Scientist: A helix of TsaE, a bacterial tRNA threonylcarbamoyladenosine biosynthesis protein, carries a glutamate amid hydrophobic residues, and a nanobody is modelled against that patch.

The TsaE target is: MSTKKKLNLPQEFLTSSPEETYLLAKKFVRHFLAKREASAKKRGATLICLEGELGSGKTVFVQGLADGLGVKERILSPTFVIFKKFKLAGLKGTKKEKKGLVKWENFYHFDCYRINEPAELLALGFENIIVFPGNIVCLEWPQKIKKILSGEVFWLKFEIVGKNKRKIFFSKKFF

The starting nanobody is: DVQLQASGGGSVQAGGSLRLSCVASQNVFDGLLVGWYRQVPGSQRERVALILGGVIFYAGSVEGRFTISRDNAKNSIYLQMNNLKPEDSAVYYCRAYKGGDYWGQGTQVTVSS

Predicted starting complex, target first:
Amino acid sequence: MSTKKKLNLPQEFLTSSPEETYLLAKKFVRHFLAKREASAKKRGATLICLEGELGSGKTVFVQGLADGLGVKERILSPTFVIFKKFKLAGLKGTKKEKKGLVKWENFYHFDCYRINEPAELLALGFENIIVFPGNIVCLEWPQKIKKILSGEVFWLKFEIVGKNKRKIFFSKKFF
Amino acid sequence: DVQLQASGGGSVQAGGSLRLSCVASQNVFDGLLVGWYRQVPGSQRERVALILGGVIFYAGSVEGRFTISRDNAKNSIYLQMNNLKPEDSAVYYCRAYKGGDYWGQGTQVTVSS
Repeated sequence: MSTKKKLNLPQEFLTSSPEETYLLAKKFVRHFLAKREASAKKRGATLICLEGELGSGKTVFVQGLADGLGVKERILSPTFVIFKKFKLAGLKGTKKEKKGLVKWENFYHFDCYRINEPAELLALGFENIIVFPGNIVCLEWPQKIKKILSGEVFWLKFEIVGKNKRKIFFSKKFF
Repeated sequence: DVQLQASGGGSVQAGGSLRLSCVASQNVFDGLLVGWYRQVPGSQRERVALILGGVIFYAGSVEGRFTISRDNAKNSIYLQMNNLKPEDSAVYYCRAYKGGDYWGQGTQVTVSS
């Protein structure tokens, strides 16, 4: 008799308010990040790509991610400065349950809306950000930079399906 | 346990050329990131040339003079360095990221005026 099953990807979620989208992001942290083991196969940052049109709930989701990670600063999309970095002291509401879990050190929030060429991120040192396993990197408008993504990436697609209703499709992609 | 072996450094007069090579013990140069970096004693290592997902980047100080290339059949990358200047003198390191972040041991380039 098997015990508890984890959430399986891909999976679709419907939310009926910004608060539900925010809380879904906190669930994402608890399910996929808080229990993430340091693996010999995983040597780079954890990338969370948010695809969707303006107003589809991406930034609200980032706010929930940041809250779940214990970030106290206000989260706004960094459209003009491209990214912001937040230091992590520990996951909010969670503790390491066993030895060998990833120690998260930094949360990066990128907004690639204004990026015309992926090489623009290289000028910001992106290649060093994505190789460090202590980094969680959340990217809005990731389709702008697909050519410089590599390995396993969480890919979340946001769709507006009603006035306050959003459909959020969670998947993993391998580049 | 991937090893990168850099070679091709040496001494050359200003205006001269050198071609650096980096060979890998496993096929890692078809991954996301391959590049060349350089460092002078007492300074931070700086990016010289990088291929990231097919996008090529050069430091402004070497653009037009240096060319990065790769030959995946030989598990190798190269840096063609033309019109060398004394400020190009440094230890040059190759790098690859494919499931892991790998660095070569370095090869010394010395450019005399």

Colleague: All structures and binding effects here are inferred by computation, not observed. Numbering runs sequentially along each chain, without an antibody scheme. That glutamate is the target's Glu127, which forms a salt bridge with the binder's framework Arg47. Replacements are always in the binder, and the residues they touch are the target's.

Scientist: In CDR1, Leu33 rests against Glu127; in CDR2, Gly53 grazes Lys147 and Ile148; in CDR3, Asp101 meets Val131. Can I order p.Leu33Ile, p.Gly53Asp and p.Asp101Lys without worrying about losing binding?

Colleague: No, predicted binding drops sharply. The candidate finds no reliable placement, so no contacts show which replacement is responsible.

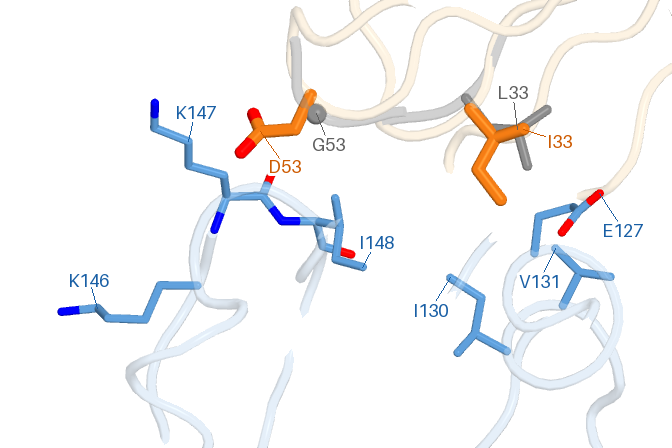
Binder p.Gly53Asp and p.Leu33Ile on the earlier pose near target Glu127 and Lys147, with old side chains gray, new ones orange and target residues blue. In every panel, a dashed line is a polar contact in that particular model; the discussion ignores those that don't recur across predictions.

Scientist: Leu50 in CDR2 lies against Leu122 and Glu127. Is p.Leu50Phe, with p.Leu33Glu and p.Asp101His, expected to increase affinity?

Colleague: No, a large decrease is expected, and the binding mode is uncertain. A glutamate beside the target's Glu127 could be repelled, though that replacement isn't isolated.

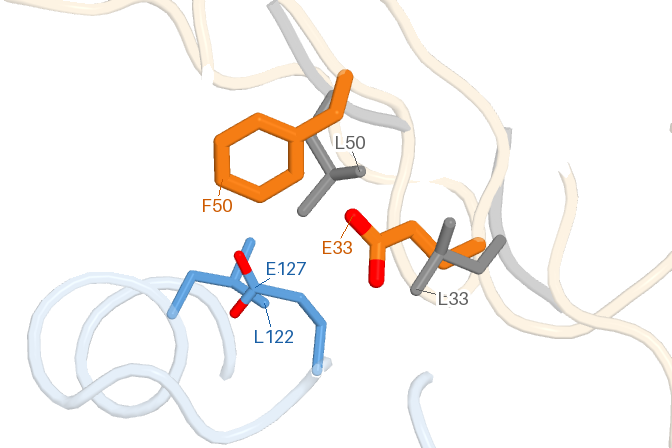
Binder p.Leu50Phe and p.Leu33Glu on the earlier pose beside target Leu122 and Glu127.

Scientist: Leu32 in CDR1 contacts Ile148 and Ser150, while Gly99 in CDR3 skims Lys41 and Arg43. Do p.Leu32Gln, p.Leu50Tyr and p.Gly99Leu undermine what the best design so far does well?

Colleague: Yes, severely, in the prediction. No convincing complex forms. Losing a hydrophobic partner for Ile148 or crowding position 50 might contribute.

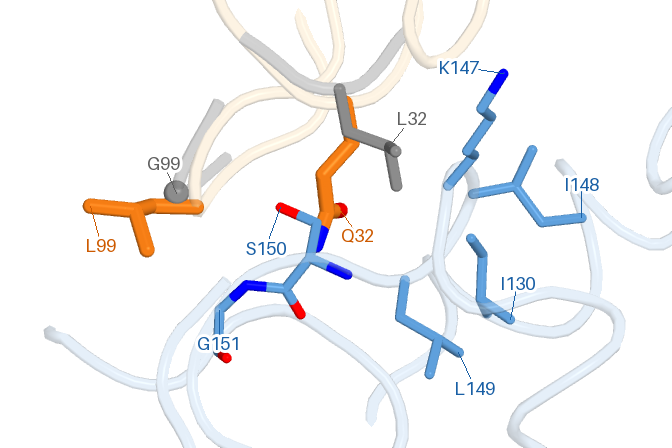
Binder p.Leu32Gln and p.Gly99Leu on the earlier pose, with target Ile148 and Ser150.

Scientist: Suppose p.Leu33Phe, p.Gly100Tyr and p.Asp101Tyr were introduced. The old residues touch Glu127, nothing consistently, and Val131, respectively. What would happen to binding?

Colleague: It would probably weaken greatly. Three new rings may be too much bulk, but without a dependable pose that is a guess.

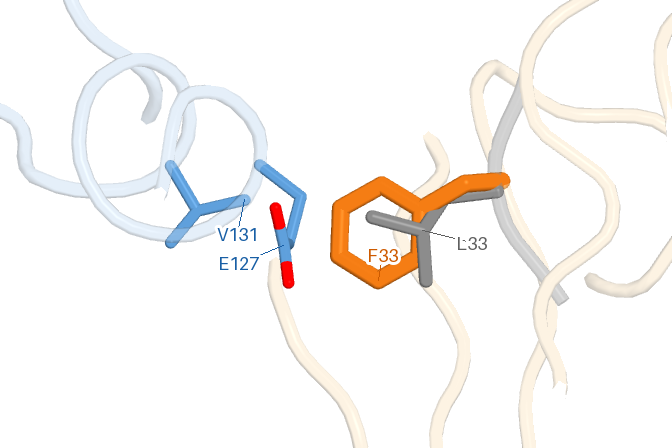
Binder p.Leu33Phe near target Glu127 and Val131.

Scientist: Val55 in CDR2 only brushes Ile148. What is the expected outcome of p.Val55Tyr, p.Gly99Glu and p.Asp101Gln relative to the best design so far?

Colleague: Binding is likely improved, and all three carry forward. Tyr55 spreads across Pro118, Ala119, Leu122 and Ile148. Glu99 hovers near Lys42 and Arg43, and Gln101 has no persistent partner. The binder's Leu52 also gains Ile130, and its Tyr97 gains Arg43 and a hydrogen bond to Val131's backbone. A ring covering hydrophobic surface that valine scarcely reached is a plausible explanation, though the credit is shared.

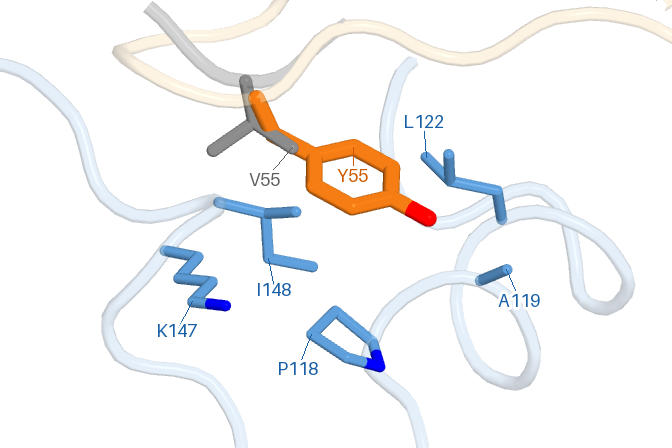
Binder p.Val55Tyr by target Pro118, Ala119, Leu122 and Ile148, with the old binder on the new pose.

Scientist: Gly31 has no regular contact, Gly54 grazes Lys147, and Tyr55 covers that patch. Can I order p.Gly31Pro, p.Gly54Val and p.Tyr55Gly without losing binding?

Colleague: No, binding likely drops. Val54 leans on Lys147, and both it and Gly55 make backbone hydrogen bonds there, while Pro31 stays unengaged. Those bonds apparently cannot repay the loss of the ring's packing.

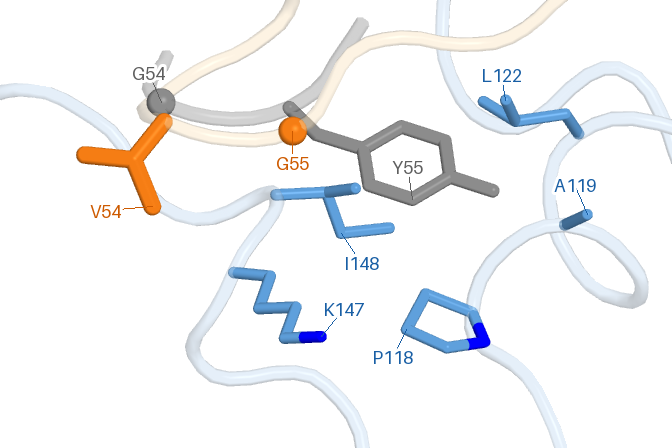
Binder p.Tyr55Gly and p.Gly54Val near target Pro118, Leu122 and Lys147.

Scientist: Leu50 sits against Leu122 and Glu127, and Gly53 now skims Leu149 and Ser150. Should p.Leu50Arg with p.Gly53Tyr raise affinity?

Colleague: No, a steep fall is expected, with no trustworthy pose. Arginine might seem a match for Glu127, but the binder's Arg47 already pairs with it, and a second could crowd the site. Tyr53 may equally be responsible.

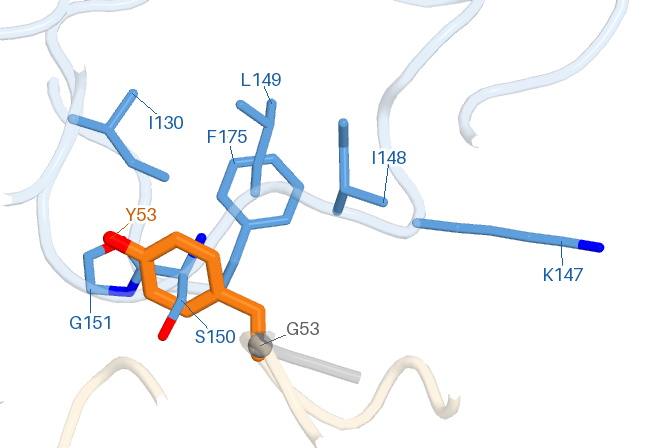
Binder p.Gly53Tyr on the earlier pose near target Leu149 and Ser150.

Scientist: Leu32 now contacts Ile130 and Ser150, and Leu52 in CDR2 contacts Ile130 and Ile148. Do p.Leu32Tyr and p.Leu52Ile undermine the best design so far?

Colleague: No, they build on it with a large predicted gain, and both are kept. Tyr32 packs against Ile130, Ile148 and Ser150 and hydrogen-bonds to Ile148's backbone. Ile52 turns to Leu122 and Glu127, while the binder's Leu50 and Tyr97 shed some contacts. Tyrosine probably suits this spot by offering both a hydrophobic face and a polar tip, but Ile52 may contribute too.

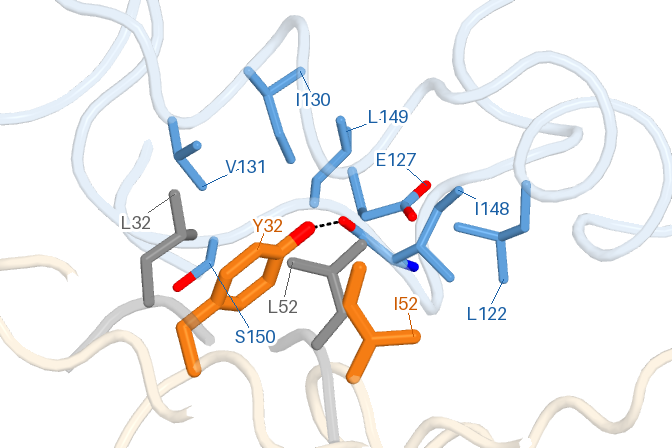
Binder p.Leu32Tyr and p.Leu52Ile among target Leu122, Glu127, Ile130 and Ile148.

Scientist: Ile52 has those contacts, Tyr55 now also bonds to Ala119's backbone, and Gly100 brushes Arg43. Suppose we introduced p.Ile52Glu, p.Tyr55Val and p.Gly100Ser?

Colleague: Binding would probably be much weaker. The nanobody docks differently, with Glu52 making a salt bridge to Lys147 and a hydrogen bond to Ala119's backbone. Val55 meets Ala119 and Glu120, and Ser100 has no steady partner. The new polar links seem a poor exchange for hydrophobic cover on Leu122.

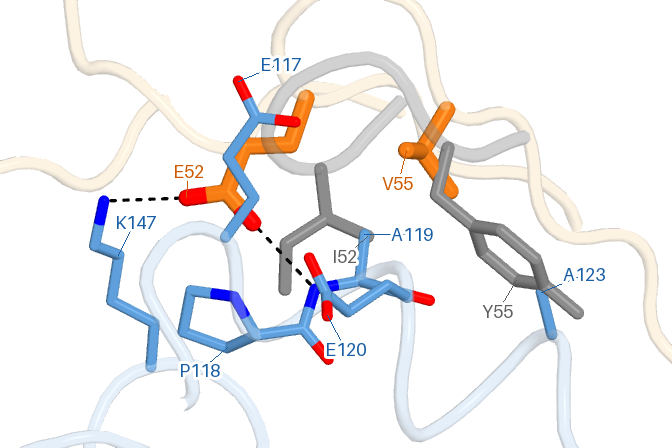
Binder p.Tyr55Val and p.Ile52Glu near target Ala119, Glu120 and Lys147, with the old binder on the new pose.

Scientist: Leu33 adjoins Glu127, and Phe57 in CDR2 covers Ala119 and Leu122. What outcome is expected for p.Leu33Arg with p.Phe57Ile?

Colleague: Binding is likely badly impaired. Instead of pairing with Glu127, Arg33 reaches Ser150 and Leu149's backbone, and Ile57 hardly reaches the ring's old partners. The pose shifts, and the binder's Tyr32 loses Ile130 and Ile148, which probably outweighs the few contacts gained.

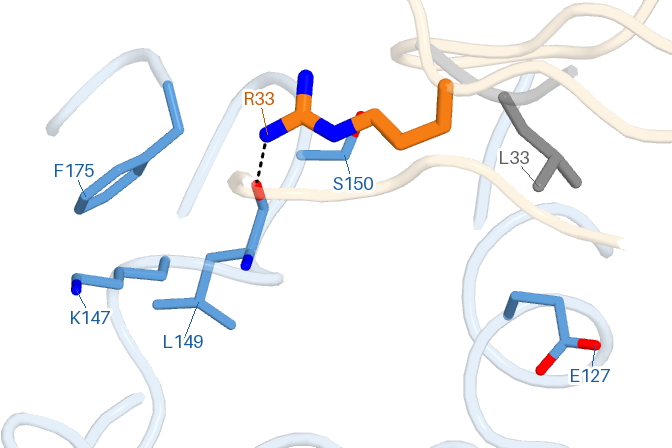
Binder p.Leu33Arg with target Glu127, Leu149 and Ser150.

Scientist: Tyr32 holds Ile130, Ile148 and Ser150, Leu50 touches Glu127, and Gly53 grazes Lys147. Can I safely order p.Tyr32Leu, p.Leu50Arg and p.Gly53Glu?

Colleague: No, binding likely falls a long way, and the placement is unresolved. Arg50 again accompanies a heavy loss, but removing the tyrosine and adding an acid are also suspects.

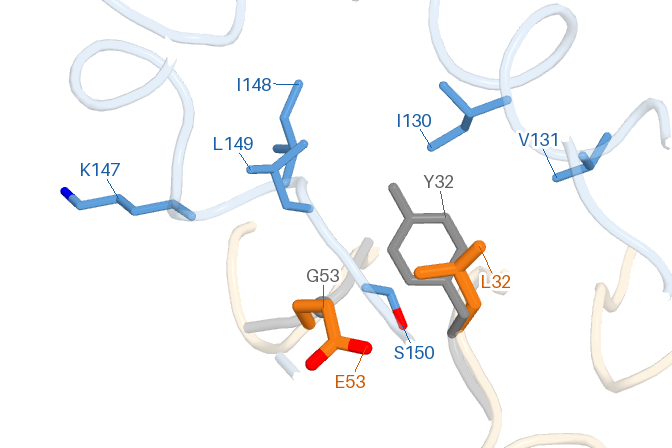
Binder p.Tyr32Leu and p.Gly53Glu on the earlier pose near target Ile130, Lys147 and Ile148.

Scientist: Arg95 in CDR3 hydrogen-bonds to Asn128, Tyr55 spans Pro118 and its neighbours, and Gly100 skims Arg43. Are p.Tyr55Thr, p.Arg95Asn and p.Gly100Ser expected to increase affinity?

Colleague: No, a major decrease is expected, without a credible pose. The shorter side chains at 55 and 95 may fall short of their former partners.

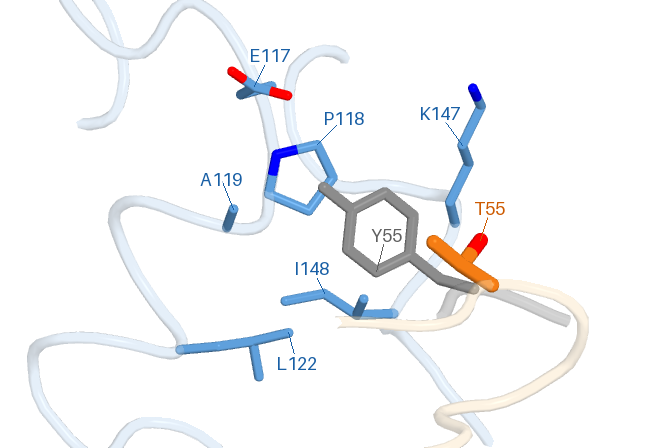
Binder p.Tyr55Thr on the earlier pose by target Pro118, Ala119 and Leu122.

Scientist: Leu33 and Leu50 both flank Glu127. Do p.Leu33Phe and p.Leu50Ile undermine the best design so far?

Colleague: Yes, predicted binding declines. Both still touch Glu127, and Phe33 adds Ile130 and Val131. However, the binder's Tyr55 loses Pro118 and its bond to Ala119, so extra bulk here may disturb the fit elsewhere.

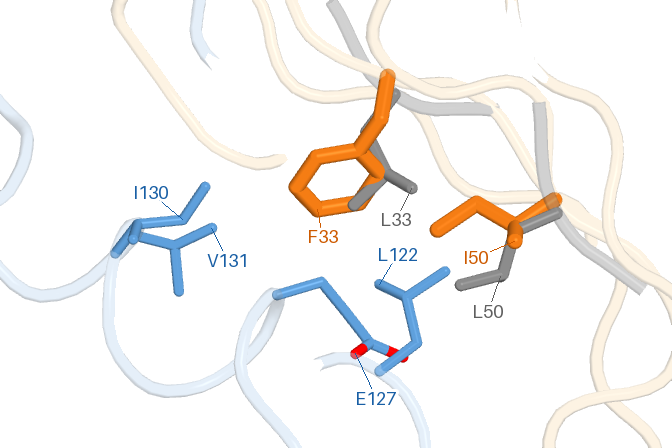
Binder p.Leu33Phe and p.Leu50Ile around target Glu127, Ile130 and Val131.

Scientist: Tyr97 in CDR3 rests on Val131 and bonds to the backbones of Arg43 and Gly44, as Tyr32 does to Ile148's. What would p.Tyr32Leu with p.Tyr97Phe do to binding?

Colleague: It would probably weaken. Phe97 still touches all three partners but without hydrogen bonds, and Leu32 lets go of Ile148. The binder's Tyr37 and Tyr55 also lose their bonds to Glu127 and Ala119. The tyrosine hydroxyls may help hold the pose, though the two replacements can't be separated.

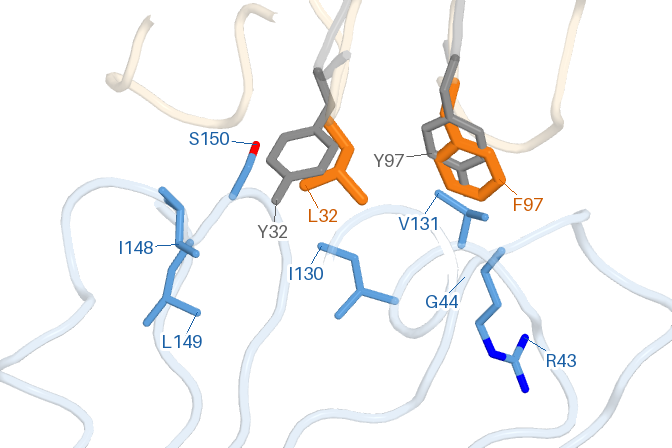
Binder p.Tyr32Leu and p.Tyr97Phe with target Arg43, Gly44, Val131 and Ile148.

Scientist: Take those same tyrosines, plus Arg95 with its bond to Asn128. What is the expected outcome of p.Tyr32Leu, p.Arg95Gly and p.Tyr97His?

Colleague: Binding is likely much impaired. Leu32 touches Val131 and Ser150, His97 keeps only Val131, and Gly95 has no lasting contact. This loss exceeds the previous one, suggesting that Arg95, the larger ring at 97, or both matter.

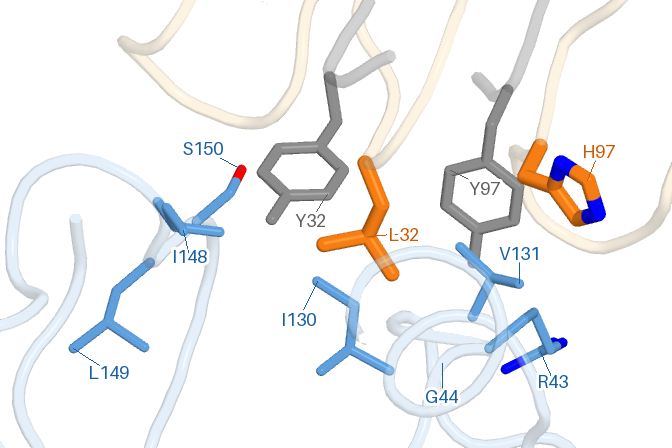
Binder p.Tyr32Leu and p.Tyr97His with target Gly44, Val131 and Ser150.

Scientist: Tyr32 and Tyr55 both contact Ile148, and Gly53 brushes Lys147. Can I order p.Tyr32Ile, p.Gly53Glu and p.Tyr55Glu without losing binding?

Colleague: No, a heavy loss is predicted, with no settled arrangement. Nearby Lys147 might invite acids, but any attraction seems unable to make up for both rings.

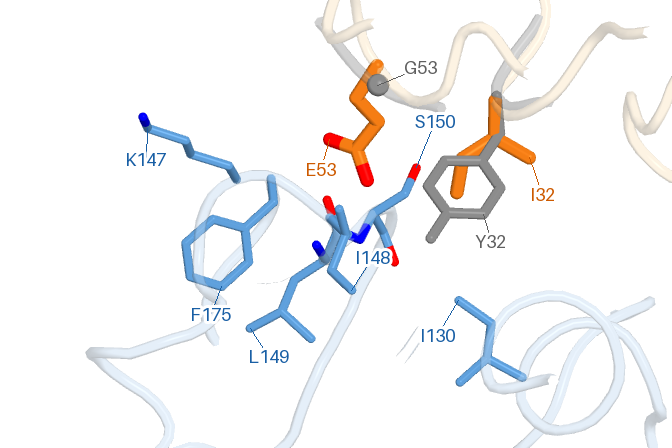
Binder p.Tyr32Ile and p.Gly53Glu on the earlier pose near target Ile130, Lys147 and Ile148.

Scientist: Gly53 makes just that slight contact with Lys147. Is p.Gly53Arg expected to increase affinity?

Colleague: Yes, an increase is expected, and it carries forward. Arg53 hydrogen-bonds to the backbones of Lys146 and Leu149 and lies against Phe175, while the binder's Ile52 trades Glu127 for Ile148. As the only replacement, it earns the credit. Its long side chain probably donates to backbone carbonyls, which aspartate and glutamate cannot do, despite the nearby lysines.

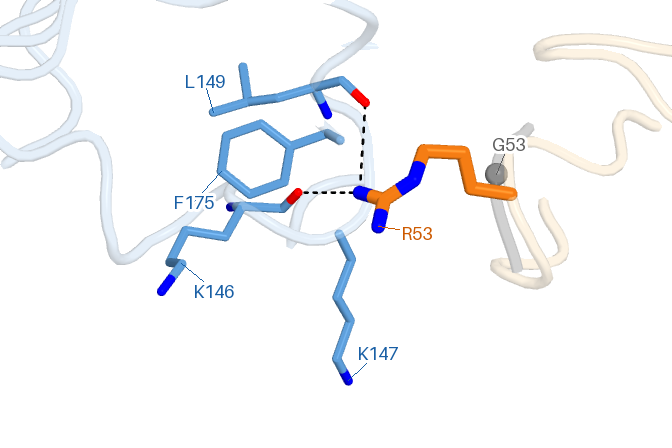
Binder p.Gly53Arg with target Lys146, Leu149 and Phe175.

Scientist: Tyr32 now touches Val131 as well, and Tyr55 keeps its patch and its bond to Ala119. Do p.Tyr32Asn and p.Tyr55Ile undermine the best design so far?

Colleague: Yes, predicted binding suffers greatly, and no pose is convincing. Asparagine offers polarity and isoleucine hydrophobicity, but presumably neither matches tyrosine's reach and combination of the two.

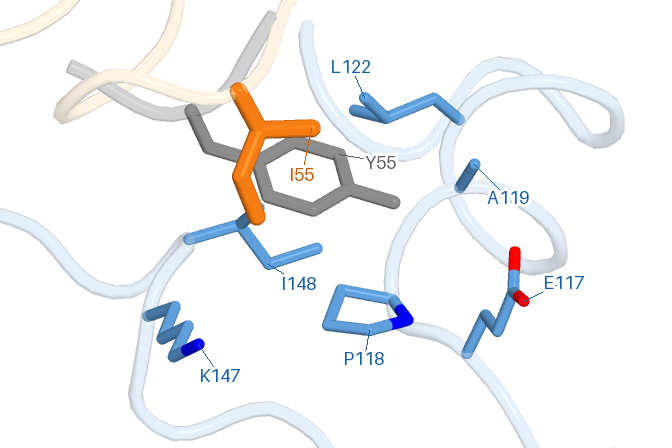
Binder p.Tyr55Ile near target Pro118, Ala119, Leu122 and Ile148.

Scientist: Which design is best overall?

Colleague: The one carrying p.Leu32Tyr, p.Leu52Ile, p.Gly53Arg, p.Val55Tyr, p.Gly99Glu and p.Asp101Gln. It is predicted to bind far better than the start, with a confidently modelled interface.

Its sequence is: DVQLQASGGGSVQAGGSLRLSCVASQNVFDGYLVGWYRQVPGSQRERVALIIRGYIFYAGSVEGRFTISRDNAKNSIYLQMNNLKPEDSAVYYCRAYKEGQYWGQGTQVTVSS

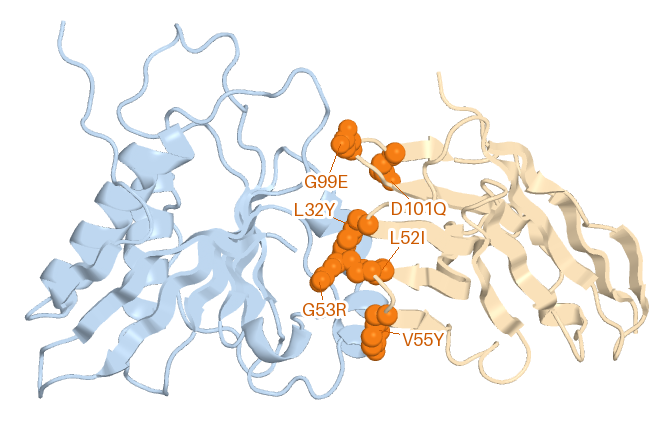
The final complex, with the target pale blue, the binder pale orange and side chains that differ from the start as orange spheres.

Scientist: So what does this target want from a binder?

Colleague: The predictions favor tyrosines at binder positions 32 and 55, each covering hydrophobic surface around the target's Ile148 while bonding to backbone. They favor hydrophobic Ile52 and Phe57 over the target's Leu122, and Arg53 reaching the backbone of its Lys146 and Leu149.

Around the target's Glu127, the favored arrangement keeps the binder's Leu33 and Leu50 for packing, Arg47 for the salt bridge and Tyr37 for a hydrogen bond. In CDR3, Arg95 bonds to the target's Asn128, Tyr97 engages its Val131 and Gly44, and Glu99 pairs with its Lys41.

The predictions disfavor shrinking the binder's tyrosines, placing charges or rings at 33 or 50, and placing acids at 52 or 53. Those warnings come from combined replacements, so each is less certain individually than the modelled benefit of Arg53.